Side-chain replacements in a minibinder against a DUF5615 domain-containing protein

The target, a DUF5615 domain-containing protein: MKIVRYSELGNHVREEMKGARWILLHQDELQDALGALMFAELDGVLVAVDHRGSIPDDGLWRRAVHLLLVSSDLDADEIRLKTGITKVVAGDDTSLEEHLW

The starting binder: GPRPLTKEEYKRLGQAFYDVVGKVDPEEDPELYKEKKKELKDILEIVKKADPEEFKKMKKFMKKFGIDAEEIIKELSQ

Modelled complex:
Amino acid sequence: MKIVRYSELGNHVREEMKGARWILLHQDELQDALGALMFAELDGVLVAVDHRGSIPDDGLWRRAVHLLLVSSDLDADEIRLKTGITKVVAGDDTSLEEHLW
Amino acid sequence: GPRPLTKEEYKRLGQAFYDVVGKVDPEEDPELYKEKKKELKDILEIVKKADPEEFKKMKKFMKKFGIDAEEIIKELSQ
């Protein structure tokens, strides 16, 4: 399956995302990535966010996210229920890639 | 003819949109809200001119959040 990392996108955002199943990003990139995530939703691209290193806030970005990775000390089920995100994983020794579908 | 939007243009659009729908409460800070709507208007005009087909998709997306992109552009052009 085709995976795109937001950090590796150049200026040809739409071409680089063409045919992608997933776009992956780190929580530090969320504010900058919102525009690209709008088009991910329009094109049926799934969004995975590595949110370790901070506590997820109550922002609009949650509506665009399908997989959220949080620090192992957080309650993944509680976060999933509060946010409505499809899959939330708590873990420090893992990667987003291991949890994609 | 149309041109692709750049990564920076997508970034600017997302930030302006998020400010209007998520960050600024128009009842608590109406002056800041007006400022953020103008920032959104400016980038929407760039998108509309650069890539009308992307603008049509953008309008549809924004309507899901209660934002009418054409009204944003028209309202602040008066």

All structures and binding changes described here were computed predictions, not experimental observations.

With Gly14 to Ala, in the binder's first helix, predicted binding worsened sharply. The glycine had only grazed the target's Leu34, Gly35 and Met38, and the variant could not be placed reliably on the target. Probably even a methyl group was too much where the two helices met. The starting design remained the incumbent.

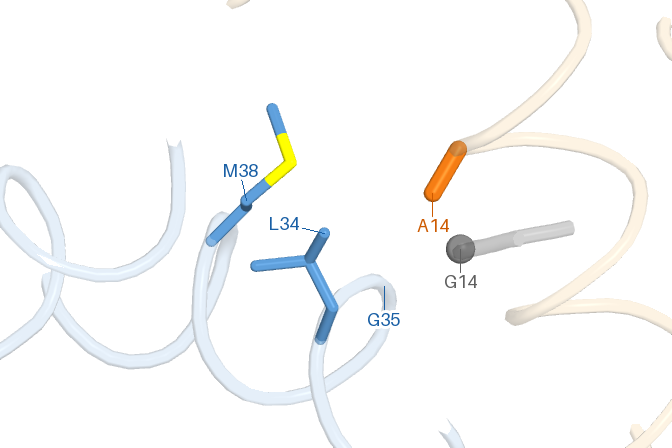
Gly14 to Ala beside the target's Leu34, Gly35 and Met38, with the old side chain gray, the new one orange and target residues blue. Here and below, any dashes link polar atoms that lie close in one sampled model; some don't hold up in repeat predictions, and the text doesn't count them.

Predicted binding improved after Gln15 to His in the first helix and Lys64 to Phe in the third. Like the glutamine, His15 lay against the target's Gln31 and hydrogen-bonded to its Asp32. Phe64 gave up a salt bridge to the target's Glu41 for a light touch on its Arg63, so that bridge seemed dispensable. Neither replacement could be credited alone, and both were carried forward.

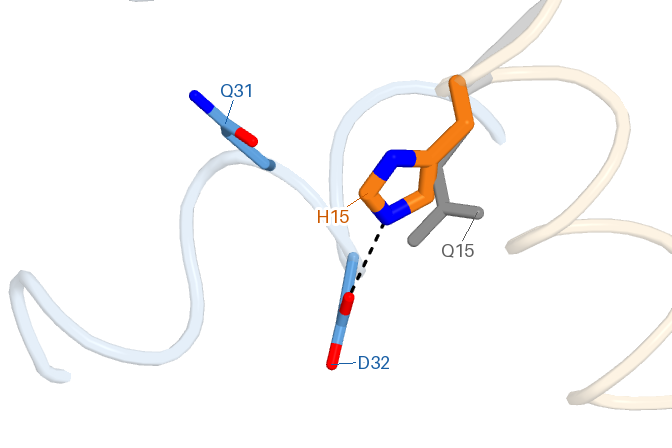
Gln15 to His, with the target's Gln31 and Asp32.

The binder bearing Tyr10 to Arg in the first helix and Glu54 to Tyr in the third was predicted to engage the target far less tightly than the incumbent. Tyr10 had covered the target's Val13, Arg14, Gly35 and Phe39, while Glu54 had touched Phe39 and paired with Arg14. No dependable complex emerged. Putting a positive charge on a largely nonpolar patch beside an arginine was a plausible cause, though the bulk at 54 may have contributed.

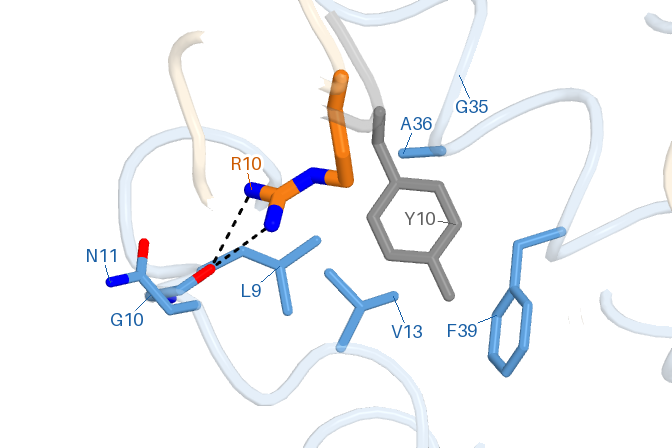
Tyr10 to Arg among target residues including Val13, Gly35 and Phe39.

When Glu54 to Ala and Phe61 to Tyr were introduced into the third helix, modelled binding strengthened. Ala54 still touched the target's Phe39 but lost the salt bridge to its Arg14, which the binder's Glu53 took up. Phe61 had rested on the target's Met38; Tyr61 also reached Leu42 and Glu41, hydrogen-bonding to the latter. Tyrosine seemed suited to a nonpolar patch with an acidic rim. The binder's Lys57 also gained a salt bridge to the target's Asp43, and this variant became the incumbent.

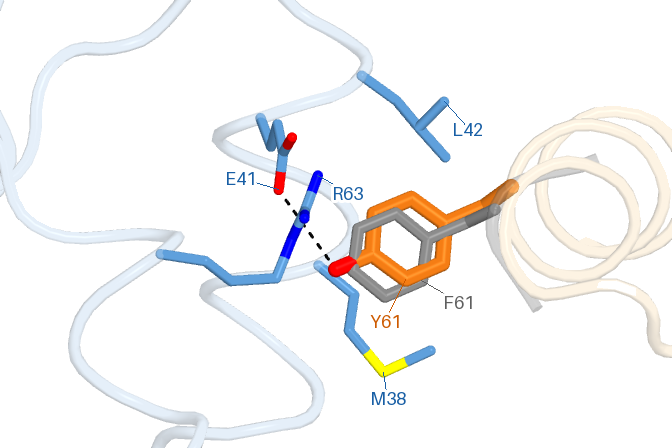
Phe61 to Tyr, with the target's Met38, Glu41, Leu42 and Arg63.

The pair Val24 to Ile, in a binder loop, and Tyr61 to Phe underperformed the incumbent in predicted binding. Neither residue at 24 made lasting contact with the target. Phe61 kept the target's Met38 and Leu42 but lost Glu41, which supported a role for the tyrosine hydroxyl, although the loop replacement could not be excluded. Tyr61 stayed.

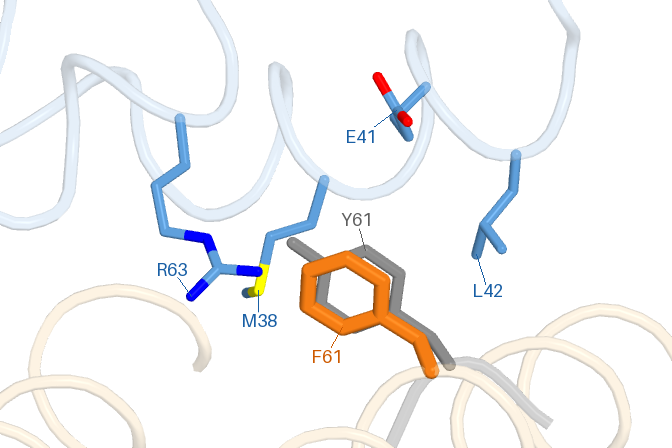
Tyr61 to Phe, with the target's Met38, Glu41, Leu42 and Arg63.

With Thr6 to Ile, in the loop before the first helix, predicted affinity increased. Both side chains leaned on the target's Asn11, and isoleucine may have offered a better nonpolar surface. Elsewhere, the binder's His15 regained a hydrogen bond to the target's Asp32, while its Lys7 lost a backbone bond to the target's Asn11, so the contacts gave no simple explanation. Ile6 joined the incumbent.

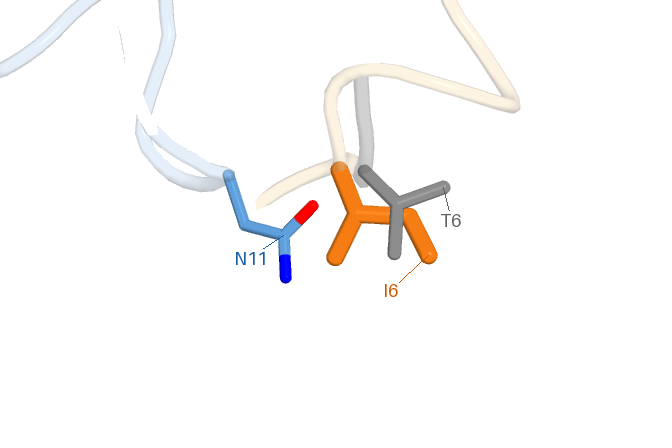
Thr6 to Ile beside the target's Asn11.

Modelled binding with Leu5 to Lys, in that same loop, and Phe17 to Tyr, in the first helix, fell steeply. Leu5 had brushed the target's Asn11 and Phe17 had sat against its Met38, but the variant had no trustworthy bound arrangement. Both replacements added polarity, so either might have disturbed the interface or the binder's own packing. Neither was kept.

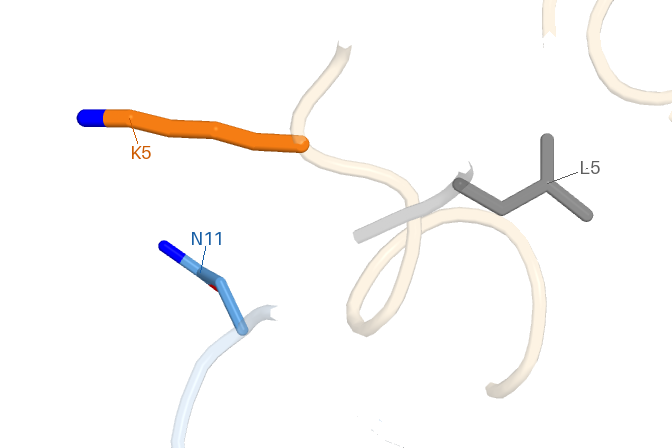
Leu5 to Lys near the target's Asn11, with the variant laid onto the earlier design's pose.

Computed binding deteriorated after Glu53 to Phe and Phe65 to Met, both in the third helix. Position 53 had no steady target contact in either design. Met65 kept the phenylalanine's contact with the target's Arg63 and added Leu60, but the binder's Phe64 left Arg63 and its Tyr61 lost the hydrogen bond to the target's Glu41. A rigid ring at 65 may have held these neighbors in place better.

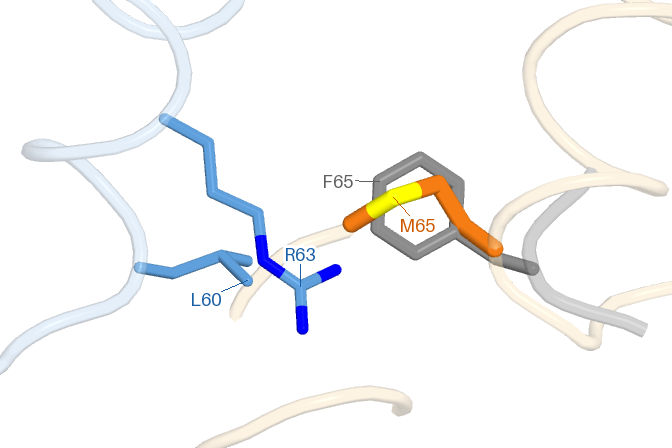
Phe65 to Met, with the target's Leu60 and Arg63.

The binder bearing Glu53 to Lys alone was predicted to hold the target about as tightly as the incumbent. Neither side chain engaged the target consistently, though the binder's Lys23 gained a hydrogen bond to the target's Gln31. Tolerance of this charge reversal suggested that the earlier bridge from Glu53 to the target's Arg14 mattered little. Glu53 was retained.

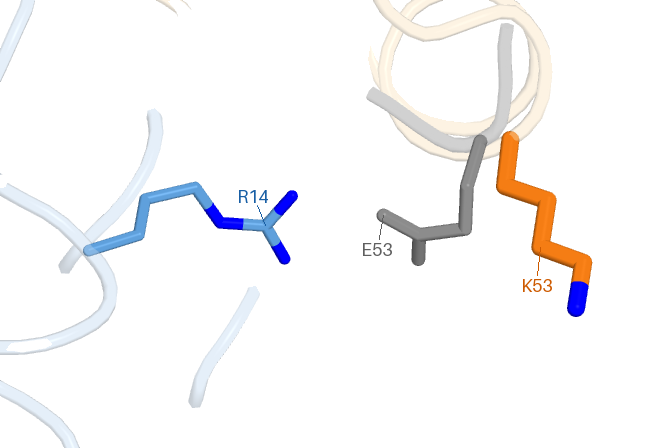
Glu53 to Lys near the target's Arg14.

When Ala54 to Leu and Phe64 to Glu entered the third helix, predicted binding weakened greatly. Leu54 touched the target's Phe39 as alanine had, and Glu64 swapped ring packing on the target's Arg63 for a salt bridge. The contacts alone did not explain so large a loss. Leucine may have crowded Phe39, or glutamate may have been a poor substitute for an aromatic surface.

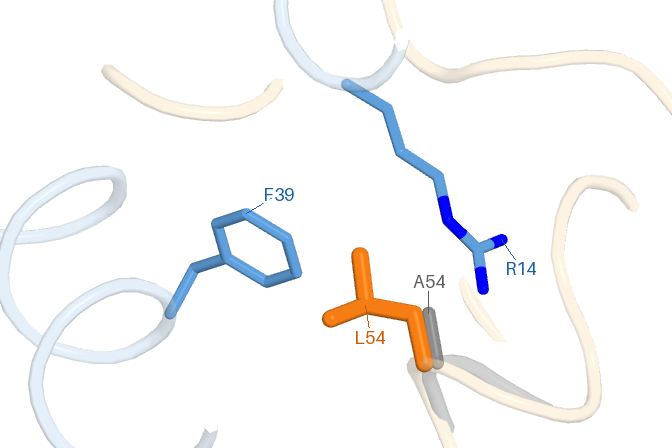
Ala54 to Leu, with the target's Arg14 and Phe39.

Gly22 to Val, in the first helix, ranked below the incumbent in predicted binding. Valine reached the target's Leu60, where glycine had made no steady contact. However, the binder's Tyr18 shifted from the target's Leu34 to its Gln31, and the binder's Tyr61 lost its hydrogen bond to the target's Glu41. The branched side chain, also a poor helix former, may have unsettled better contacts than it added.

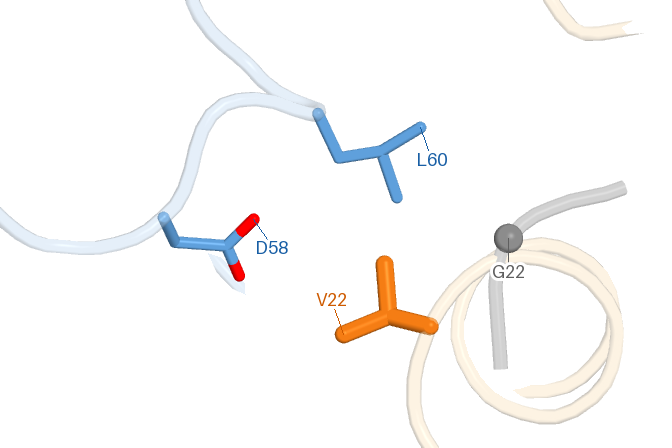
Gly22 to Val, with the target's Asp58 and Leu60.

With Lys7 to Arg in the first helix and Lys57 to Tyr in the third, predicted affinity was roughly maintained. Like lysine, Arg7 lay along the target's Tyr6 and Val13 and donated hydrogen bonds to its backbone, now at Leu9 and Gly10 instead of Tyr6 and Leu9. Tyr57 gave up the salt bridge to the target's Asp43, escaped the like charge of its Arg14, touched Leu42 and took over the Glu41 hydrogen bond from the binder's Tyr61. Gains and losses apparently balanced, and the incumbent stood.

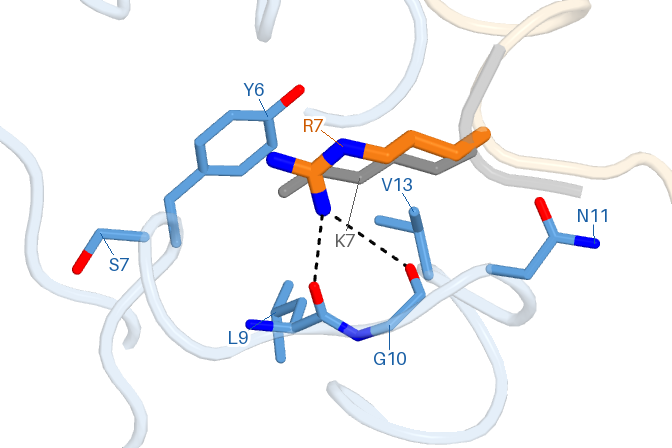
Lys7 to Arg, with target residues including Tyr6, Leu9, Gly10, Asn11 and Val13.

Predicted binding worsened with Ile6 to Thr in the loop and Met58 to Ala in the third helix. Thr6 still met the target's Asn11, but this undid an earlier gain. Met58 had nestled against the target's Met38 and Phe39, which alanine scarcely reached. That lost packing probably hurt too, though its cost could not be separated from the reversion.

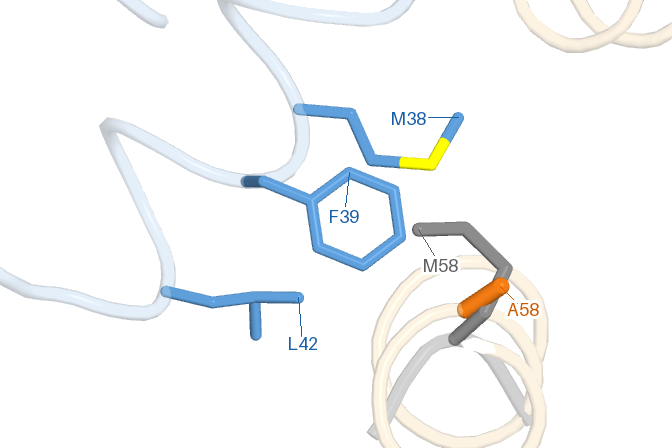
Met58 to Ala, with the target's Met38, Phe39 and Leu42.

Modelled binding declined after Lys23 to Glu in the first helix and Asp51 to Glu in a loop. Position 23 had no stable target contact before or after. The longer Glu51 formed a salt bridge with the target's Arg14, which aspartate had only skimmed, while the binder's Phe64 lost contact with the target's Arg63. An exposed salt bridge often yields little, because water already serves both charges well.

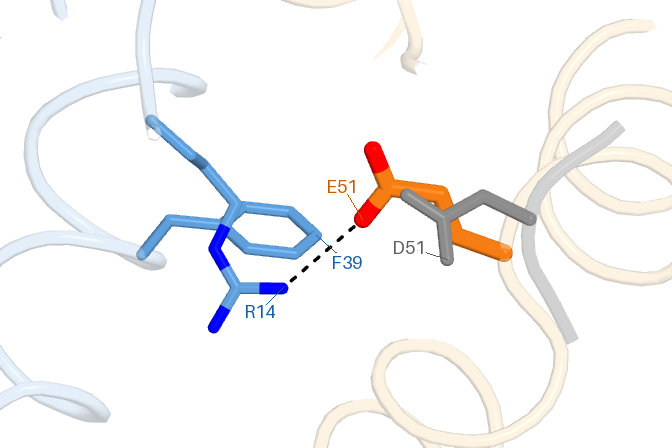
Asp51 to Glu, with the target's Arg14 and Phe39.

The binder bearing Asp51 to Glu with Lys57 to Arg was predicted to engage the target less tightly than the incumbent. Glu51 again paired with the target's Arg14. Arg57 kept the bridge to the target's Asp43 and added packing and a backbone hydrogen bond at Leu42, but remained near the positive Arg14. The added contacts did not explain the decline; Glu51, shared with the previous variant, was a suspect but was never tested alone.

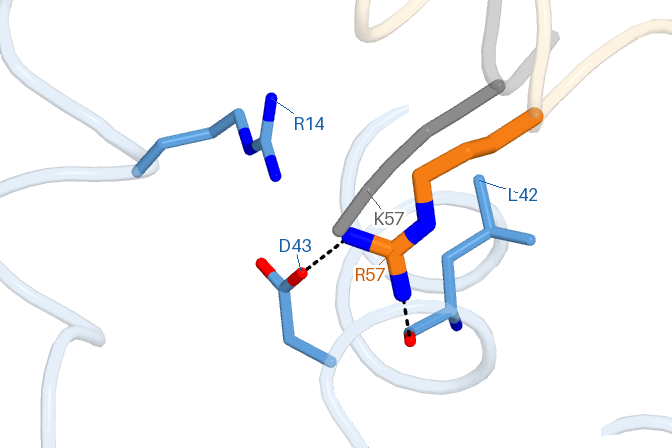
Lys57 to Arg, with the target's Arg14, Leu42 and Asp43.

When Tyr18 to Trp and Gly22 to Met were placed in the first helix, predicted binding stayed about the same. Trp18 kept the target's Leu34 and Leu60 and added Gly59, and Met22, unlike glycine, just reached its Asp58. The binder's His15 lost the target's Gln31 and Asp32, perhaps offsetting the broader ring's packing. Neither replacement was adopted.

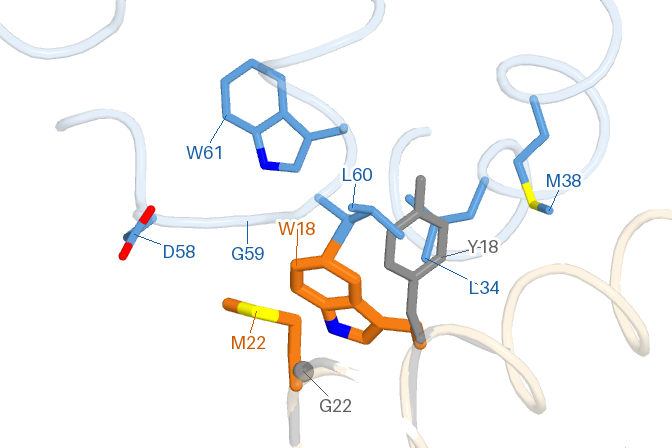
Tyr18 to Trp and Gly22 to Met, with target residues including Leu34, Asp58, Gly59 and Leu60.

The best design overall carried Thr6 to Ile, Gln15 to His, Glu54 to Ala, Phe61 to Tyr and Lys64 to Phe. It was predicted to bind far better than the starting design, with a confidently modelled interface.

Its sequence: GPRPLIKEEYKRLGHAFYDVVGKVDPEEDPELYKEKKKELKDILEIVKKADPEAFKKMKKYMKFFGIDAEEIIKELSQ

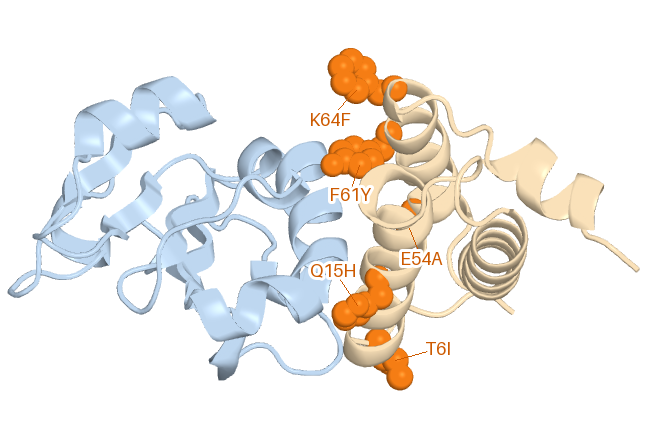
The whole final complex, with the target pale blue, the binder pale orange and side chains that differ from the start as orange spheres.

The predictions favored a binder that covered the target's nonpolar surface at Leu34, Gly35, Met38, Phe39 and Leu60, using Tyr10, Phe17, Met58 and a large aromatic residue at 18, while keeping Gly14 and a small Ala54. Around that center, they favored binder Tyr61 between the target's Met38, Leu42 and Glu41, and binder Phe64 and Phe65 against the target's Arg63. The target's Tyr6 to Val13 stretch suited Ile6 and a long basic side chain at 7, while its Asp32 was met by the binder's Lys11 and His15.

The clearest things to avoid were added bulk at binder position 14, valine at 22 and threonine in place of Ile6. Paired replacements also cautioned against charges at 5, 10 or 64, a hydroxyl at 17, large nonpolar residues at 54 and shortening Met58. New salt bridges to the target's Arg14 or Arg63 were no guarantee of better predicted binding.